Mutating a minibinder against a Lachnospiraceae transcriptional regulator

The target is a helix-turn-helix transcriptional regulator from Lachnospiraceae.

Target sequence: MVPAIDQKATGRQIHRLLKLRGFTVQDVKERLMLGCVQSVYHWLDGQSLPSLDNLYALSRMLRVPMDRLIIGTEDYEKTRPLKRRSKHLLYYGKMVREGIAA

Starting binder: SKAQARLLDVIMEKVEEGLKEGDDSAFLLFNIVLMEALLIIMEENGIKDEPMIKDIRENYKLFTSVAKERMGPDFPKYLEDARKEVLEKAAQ

Folding the sequences together gives this model.
């Protein structure tokens, strides 16, 4: 089975890192010397992936490895088993919530 | 307290949203925030359910391990931002 990239999740990841580092869409356009901001919006919306060169430039701009910008099926394998645990933690939350409802 | 109850309600809502959406980072972070809040609230309210506390601590290690791998050195800042978001929403 070949791992695959989730374009929408990757766009959200790039967006989170831009926000975390305090960069705007205009900053990306200027730093990567892009023709217009529409390419950046398409990446953030998950309509397209940056080219390999643009991914590299983003990783340097954001100071993270390229692999951390990309979300793929391998990342879901690590979180899938946690979803059942999360439902159980919500049950604990409800129990404690009832215990303090006075 | 009312403030603690509001805080739990806000956090649980965020966890439920993360279960529905494909935003694994938010999912991981708000589950961690939930576990932090549960341990604190249980301590402050004298709730001593040892099996629940043990299970929460085990899940905390597991979720933080996965979150650290995904987020790298930025994990503490991601977590702090998630905590702030919950506190701000709870104050509304």
């Amino acid at each position: 089975m070949v791992p695959a990239i989730d374009q929408k999740a990757t766009g959200r990841q790039i967006h989170r890192l831009l926000k975390l580092r305090g960069f705007t869409v205009q900053d990306v356009k200027e730093r990567l010397m892009l023709g217009c901001v529409q390419s950046v919006y398409h990446w953030l919306d998950g309509q397209s992936l940056p080219s390999l060169d643009n991914l590299y430039a983003l990783s340097r701009m954001l100071r993270v490895p390229m692999d951390r910008l990309i979300i793929g099926t391998e990342d879901y394998e690590k979180t899938r088993p946690l979803k059942r645990r999360s439902k159980h933690l919500l049950y604990y939350g409800k129990m404690v919530r009832e215990g303090i409802a006075a | 307290s009312k403030a603690q109850a509001r805080l739990l309600d806000v956090i649980m809502e965020k966890v439920e949203e993360g279960l529905k959406e494909g935003d694994d980072s938010a999912f991981l972070l708000f589950n961690i925030v939930l576990m932090e809040a549960l341990l604190i609230i249980m301590e402050e309210n004298g709730i001593k359910d040892e099996p629940m506390i043990k299970d929460i601590r085990e899940n905390y290690k597991l979720f933080t391990s996965v979150a650290k791998e995904r987020m790298g050195p930025d994990f503490p800042k991601y977590l702090e931002d998630a905590r702030k978001e919950v506190l701000e929403k709870a104050a509304q």

Every structure and every effect on binding described here is a computational prediction, not a measurement.

Trial 1. In the starting binder, Val15 rests on target Leu90, and Asp81, in helix 4, grazes target Leu20. Do V15T and D81P together favour binding or disfavour it?

Prediction: They disfavour it, so the starting design remains the current lead. Thr15 still meets Leu90, but Pro81 has no steady partner, and binder Asp74 loses target Leu20 and Arg21. Proline cannot donate a backbone hydrogen bond, so a disturbed helix 4 is the likely cause.

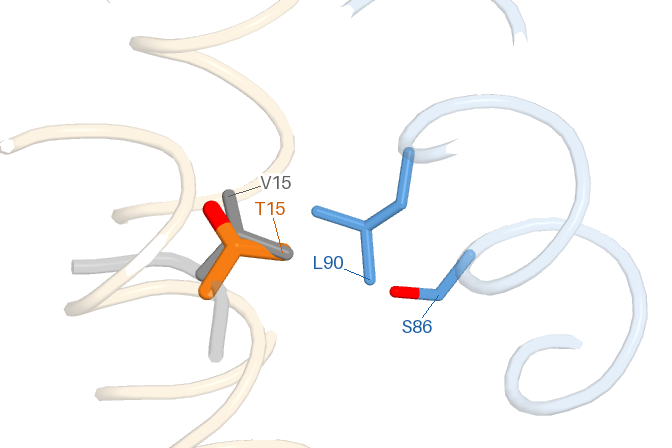
V15T beside target Ser86 and Leu90, with the old side chain gray, the new one orange and target residues blue. The close-ups each come from a single predicted structure, whose polar contacts are dashed; the text follows the consensus of the predictions, so the two can differ.

Trial 2. Binder Asn45 lies against target Ile100, and binder Leu62 against target Leu82 and Arg85. Do N45L and L62E make a better binder?

Prediction: No, it is about the same, and neither is kept. Leu45 only brushes the target, while Glu62 retains Leu82 and forms a salt bridge with Arg85. An exposed charge pair may gain little over contact with water.

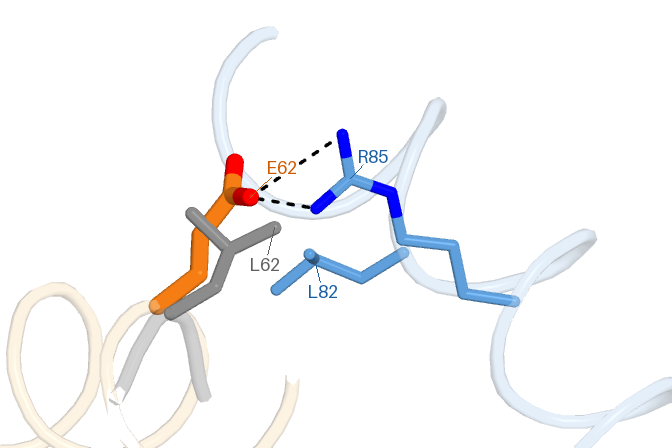
L62E with target Leu82 and Arg85.

Trial 3. Binder Asn59 hydrogen-bonds to target Arg85 and touches Leu89, while the binder's loop residue Gly72 skims target Arg68. What is the call on N59F with G72E: keep, cut or indifferent?

Prediction: Cut; binding worsens. Phe59 lies against target Arg85, His88 and Leu89 without the hydrogen bond, and the Glu72 backbone bonds to Arg68. Losing either a polar partner for Arg85 or a flexible glycine could be responsible.

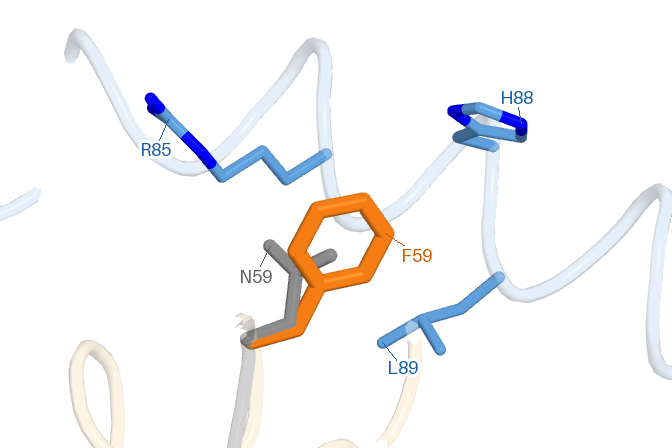
N59F with target Arg85, His88 and Leu89.

Trial 4. Binder Ala5 touches target Arg97, and binder Met12 spans target Leu90, Gly93, Lys94 and Arg97. Is A5L with M12I affinity-enhancing, affinity-reducing or neutral?

Prediction: Neutral, so the current lead stands. Leu5 extends to target Ile100 and Ala101, while the shorter Ile12 gives up Arg97. Small gains and losses may cancel.

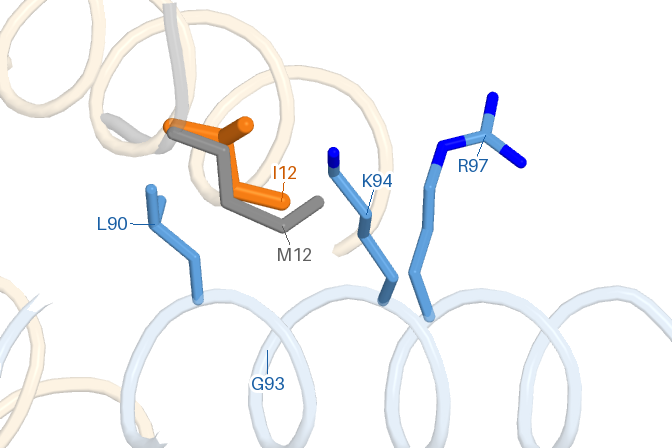
M12I with target Leu90, Gly93, Lys94 and Arg97.

Trial 5. Binder Asp23 pairs with target Arg16, and binder Arg70 sits loosely near target Arg68, Ile71, Asp75 and Thr79. Which binds more tightly, the variant with D23E and R70F or the current lead?

Prediction: Neither; they look equivalent, and the lead stays. Glu23 pairs with target Lys83 instead, and Phe70 leans on Asp75 and Thr79. In this design, the loosely engaged arginine seems to have little to lose.

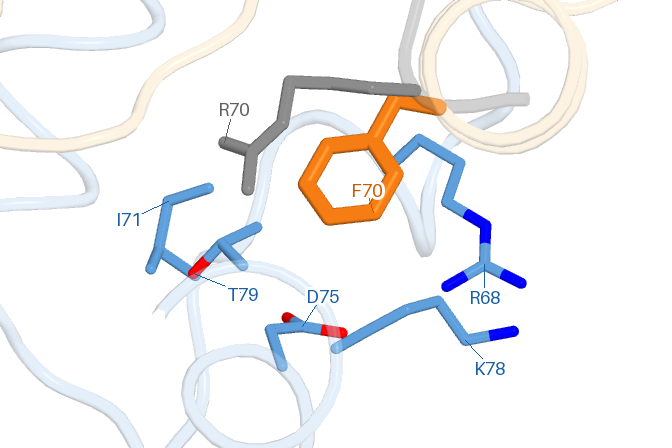
R70F with target Arg68, Ile71, Asp75 and Thr79.

Trial 6. Binder Phe27 covers target Leu82, Lys83 and Ser86, and its neighbour Leu28 meets target Thr79. Do F27G and L28N favour binding or disfavour it?

Prediction: They disfavour it and are dropped. Gly27 makes a backbone hydrogen bond to target Arg16, which Asn28 hardly reaches. That is probably a poor return for the lost hydrophobic packing, and glycine may also loosen helix 2.

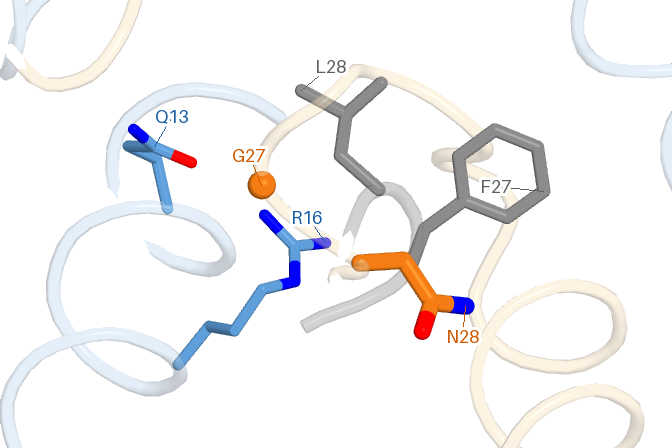
F27G and L28N near target Gln13 and Arg16, with the old binder overlaid on the new pose.

Trial 7. Binder Asp24 touches target Tyr76 and hydrogen-bonds to Thr79, while binder Asp81 scarcely meets target Leu20. Do D24N and D81M make a better binder?

Prediction: Yes, a far better one, which becomes the current lead. Asn24 keeps the old contacts and adds target Asp75, Met81 settles on target Arg16 and Leu20, and binder Arg70 now bonds to the backbone of target Asp67. Removing a negative charge near Asp75 and giving Leu20 a nonpolar partner could both help, but their shares cannot be separated.

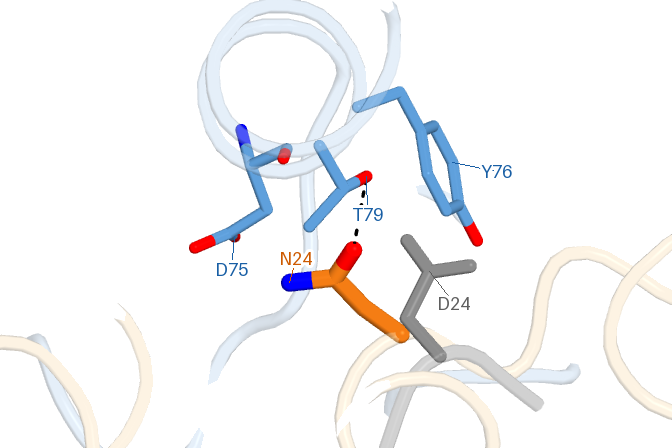
D24N with target Asp75, Tyr76 and Thr79.

Trial 8. Binder Leu19 rests on target Lys83, and binder Asn31 hydrogen-bonds to target Ser86. For L19M with N31A, is it keep, cut or indifferent?

Prediction: Cut; binding weakens. Met19 spreads across target Lys83, Ser86 and Lys87, but Ala31 loses the hydrogen bond, and binder Phe27 also slips off Ser86. The missing polar contact probably outweighs methionine's wider reach.

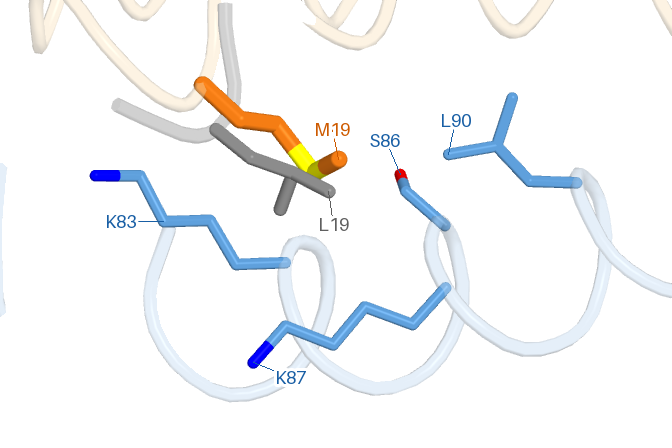
L19M with target Lys83, Ser86, Lys87 and Leu90.

Trial 9. Binder Met35 contacts target Leu89, and binder Met81 contacts target Arg16 and Leu20. Does M35W with M81F class as affinity-enhancing, affinity-reducing or neutral?

Prediction: Strongly affinity-reducing, and both are discarded. Trp35 still meets Leu89, Phe81 keeps only Leu20, and binder Asn31 and Leu34 lose packing against target Ser86 and Leu90, respectively. Rigid rings may fit poorly where a flexible methionine adapts, at either position or both.

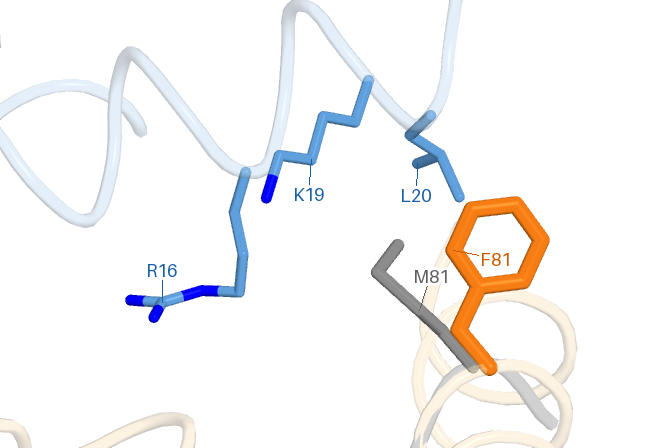
M81F with target Arg16, Lys19 and Leu20.

Trial 10. Binder Met12 stretches from target Leu90 to Arg97, and the backbone of binder Gly22 bonds to target Tyr76. Which binds more tightly, the variant with M12R and G22F or the current lead?

Prediction: The current lead does, and it stays. Arg12 keeps most of the packing but puts a positive charge near Arg97. Phe22 lies on Tyr76 and adds a backbone bond to the target's own Arg12. Charge repulsion is a plausible cause, as is strain in a loop deprived of glycine.

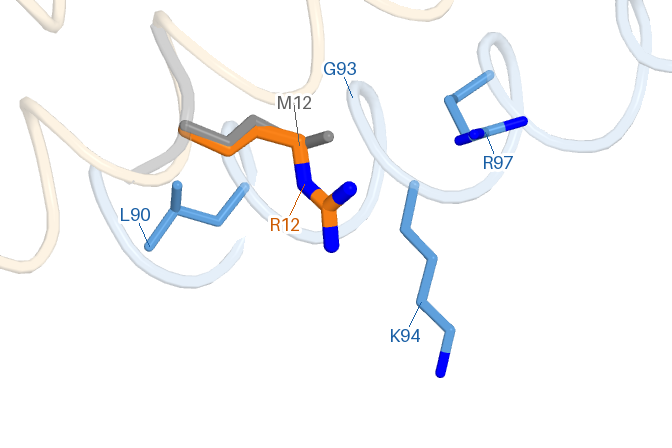
M12R with target Leu90, Gly93, Lys94 and Arg97.

Trial 11. Binder Phe63 sits among target Leu82, Arg85 and Leu89. Binder Arg70 now forms salt bridges with target Asp67 and Asp75 and bonds to the backbone of Asp67 and Ile70. Do F63D and R70K favour binding or disfavour it?

Prediction: They heavily disfavour it and are dropped. Asp63 trades its packing for a salt bridge with Arg85, and Lys70 holds only Asp75. Both losses probably matter: a carboxylate is a poor cover for leucines, and lysine cannot reproduce arginine's spread of hydrogen bonds.

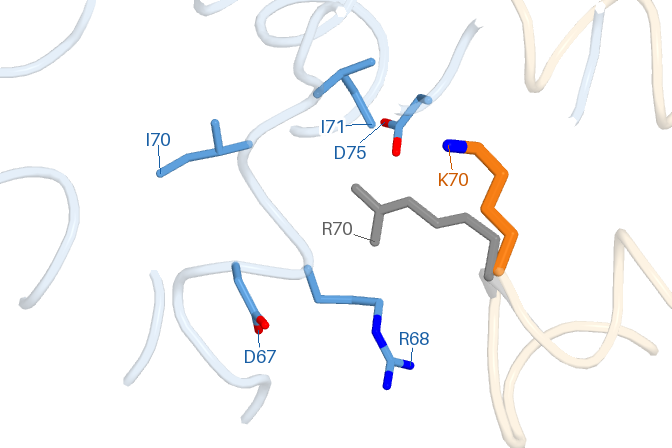
R70K with target Asp67, Arg68, Ile70 and Asp75.

Trial 12. Binder Met12 covers target Leu90, Gly93, Lys94 and Arg97, while binder Leu34 meets target Leu89 and Leu90. Do M12G and L34Y make a better binder?

Prediction: No, it is much the same, and the lead is unchanged. Gly12 all but leaves the interface, while Tyr34 keeps both leucines and reaches Gly93. The ring may fill some of the vacated space, or Met12 may simply be dispensable.

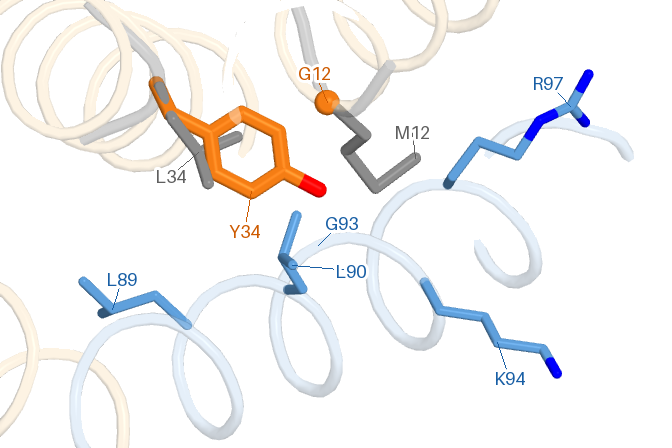
L34Y and M12G with target Leu89, Leu90, Gly93, Lys94 and Arg97.

Trial 13. Binder Ala5 touches target Arg97, and binder Ile41 touches target Ile100. What is the call on A5Q with I41V: keep, cut or indifferent?

Prediction: Cut; binding worsens. Gln5 hydrogen-bonds to Arg97 and reaches target Ile100 and Ala101, and Val41 retains Ile100. These local contacts do not explain the decline, though elsewhere binder Ser25 and Met81 lose contacts with target Arg16.

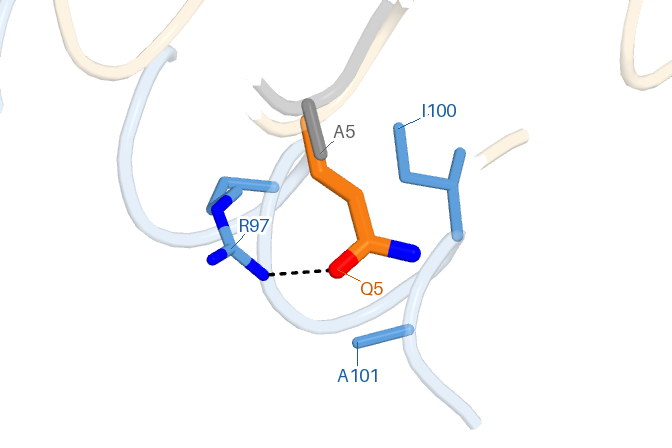
A5Q with target Arg97, Ile100 and Ala101.

Trial 14. Binder Met35 lies on target Leu89, and binder Met71 grazes target Arg68. Is M35F with M71Q affinity-enhancing, affinity-reducing or neutral?

Prediction: Sharply affinity-reducing, so neither is kept. Both new residues have the same partners as before, yet binder Phe27 loses packing on target Thr79, as does binder Asn31 on target Ser86. Together with trial 9, this suggests that a ring at position 35 unsettles helix 2, although neither trial isolates it.

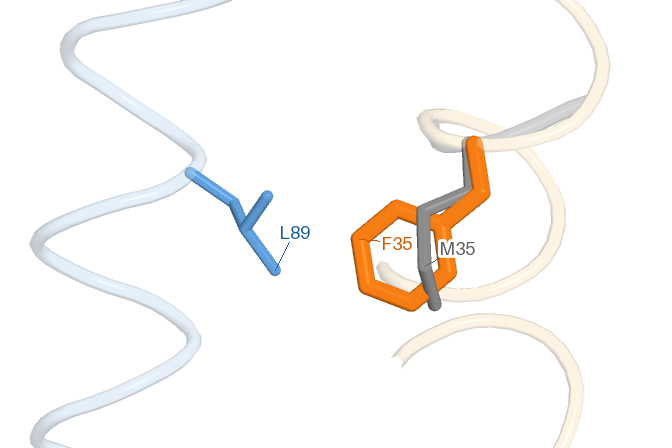
M35F with target Leu89.

Trial 15. Binder Val15 meets target Leu90, and binder Asp55 hydrogen-bonds to target Tyr92. Which binds more tightly, the variant with V15T and D55Y or the current lead?

Prediction: Neither appears tighter, so the lead stands. Thr15 keeps Leu90. Tyr55 bonds to target His88 and lies against Leu89 and Tyr92, but binder Ile56, Asn59 and Phe63 lose contacts on that patch, perhaps an even exchange. The apparent tolerance of V15T also points to proline as the problem in trial 1.

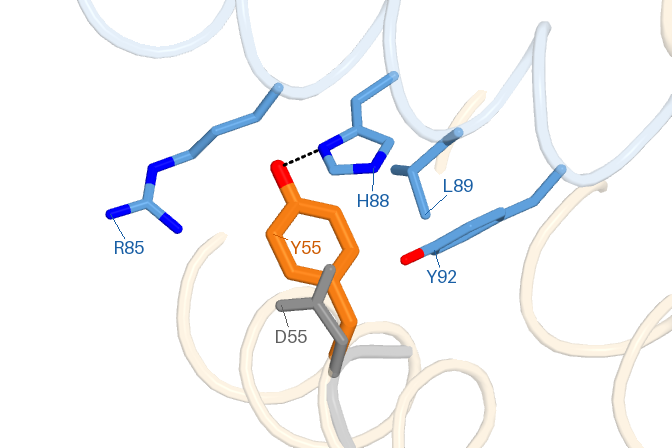
D55Y with target Arg85, His88, Leu89 and Tyr92.

Trial 16. Binder Ser25 hydrogen-bonds to target Gln13 and Arg16. Binder Tyr78 also bonds to Gln13 and rests on target Arg16 and Leu20. Do S25Y and Y78M favour binding or disfavour it?

Prediction: They favour it, and this variant becomes the current lead. Tyr25 lies against target Gln13, Arg16 and Ile71 and bonds to the backbone of Arg68, while Met78 meets target Leu17 and Leu20. The mutations may cooperate, with the new ring taking over Gln13 and Arg16 as methionine supplies a nonpolar match for the leucines.

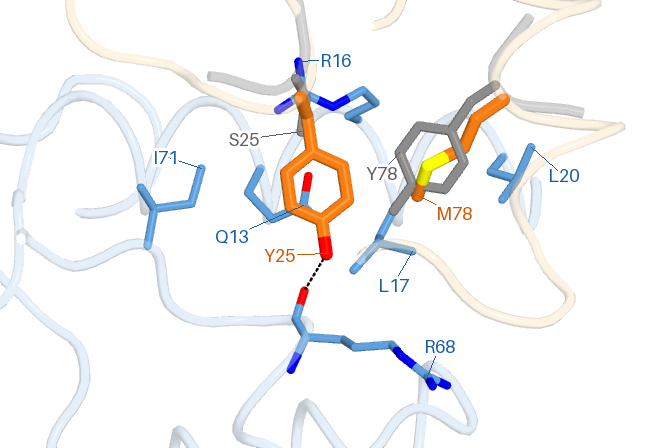
Y78M and S25Y with target Gln13, Arg16, Leu17, Leu20, Arg68 and Ile71.

Trial 17. Binder Asp23 pairs with target Arg12 and Arg16, and binder Leu38 sits over target Gly93 and Val96. Do D23E and L38Y make a better binder?

Prediction: No, a worse one, and it is set aside. Glu23 keeps a salt bridge only with Arg16. Tyr38 bonds to the backbone of target Leu89 and Gly93, but binder Ala5 and Met12 lose target Arg97. Since D23E seemed tolerated in trial 5, albeit in an earlier lead, crowding by the tyrosine is the likelier cause.

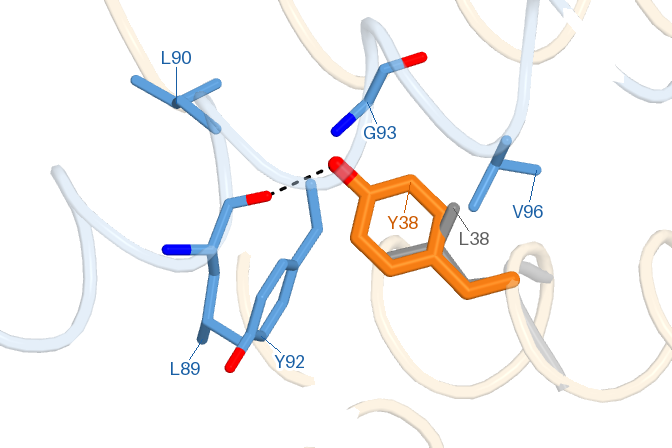
L38Y with target Leu89, Tyr92, Gly93 and Val96.

Trial 18. Binder Leu38 covers target Gly93 and Val96, and binder Arg70 holds target Asp67, Asp75 and the nearby backbone. For L38R with R70I, is it keep, cut or indifferent?

Prediction: Cut; binding becomes far worse. Arg38 bonds to the backbone of target Leu89 but leaves Val96, and binder Ile70 touches only target Lys78. Placing a charge on a nonpolar patch while dismantling a polar network probably costs at both sites.

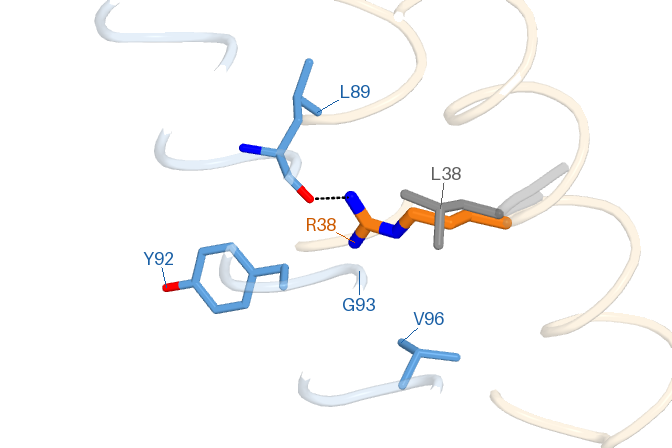
L38R with target Leu89, Tyr92, Gly93 and Val96.

Trial 19. Binder Asn59 bonds to target Arg85 and touches Leu89, while binder Leu62 meets target Leu82 and Arg85. Is N59D with L62Q affinity-enhancing, affinity-reducing or neutral?

Prediction: Neutral, and neither is adopted. Asp59 keeps its packing and forms a salt bridge with Arg85, while Gln62 retains only Leu82. As in trial 2, a new charge pair with Arg85 may merely offset the leucine's lost packing.

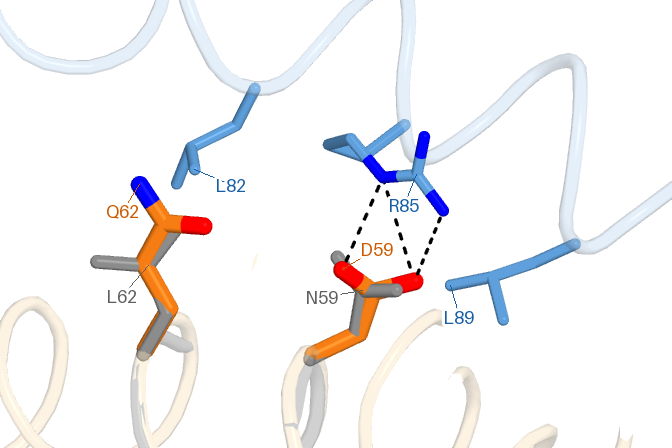
N59D and L62Q with target Leu82, Arg85 and Leu89.

The best design overall carries D24N, S25Y, Y78M and D81M. It is predicted to bind far better than the starting design, with a confidently modelled interface.

Final binder: SKAQARLLDVIMEKVEEGLKEGDNYAFLLFNIVLMEALLIIMEENGIKDEPMIKDIRENYKLFTSVAKERMGPDFPKMLEMARKEVLEKAAQ

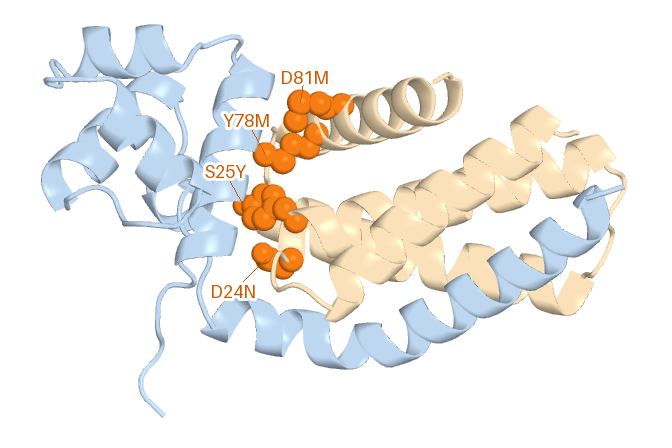
The final complex, with the target pale blue, the binder pale orange and side chains that differ from the start as orange spheres.

Along the target helix from Leu82 to Ile100, the predictions favour a closely fitted hydrophobic face built around binder Phe27, Met35, Leu38 and Phe63. They also favour small polar side chains at binder positions 31 and 59, facing target Ser86 and Arg85.

The predicted gains lie on the neighbouring surface. There the binder does best with neutral Asn24 beside target Asp75, aromatic Tyr25 against target Arg16 and Ile71, and flexible, nonpolar Met78 and Met81 around target Leu20. Once engaged with target Asp67 and Asp75, binder Arg70 appears worth preserving.

The predictions argue against rings at binder position 35, a bulky ring or positive charge at 38, loss of the rings at 27 and 63, proline in helix 4, and possibly a positive charge beside target Arg97. Because every mutation comes paired with another, each of these preferences is an inference. Added contacts alone do not ensure better predicted binding, so each should be weighed against the packing and hydrogen bonds it displaces.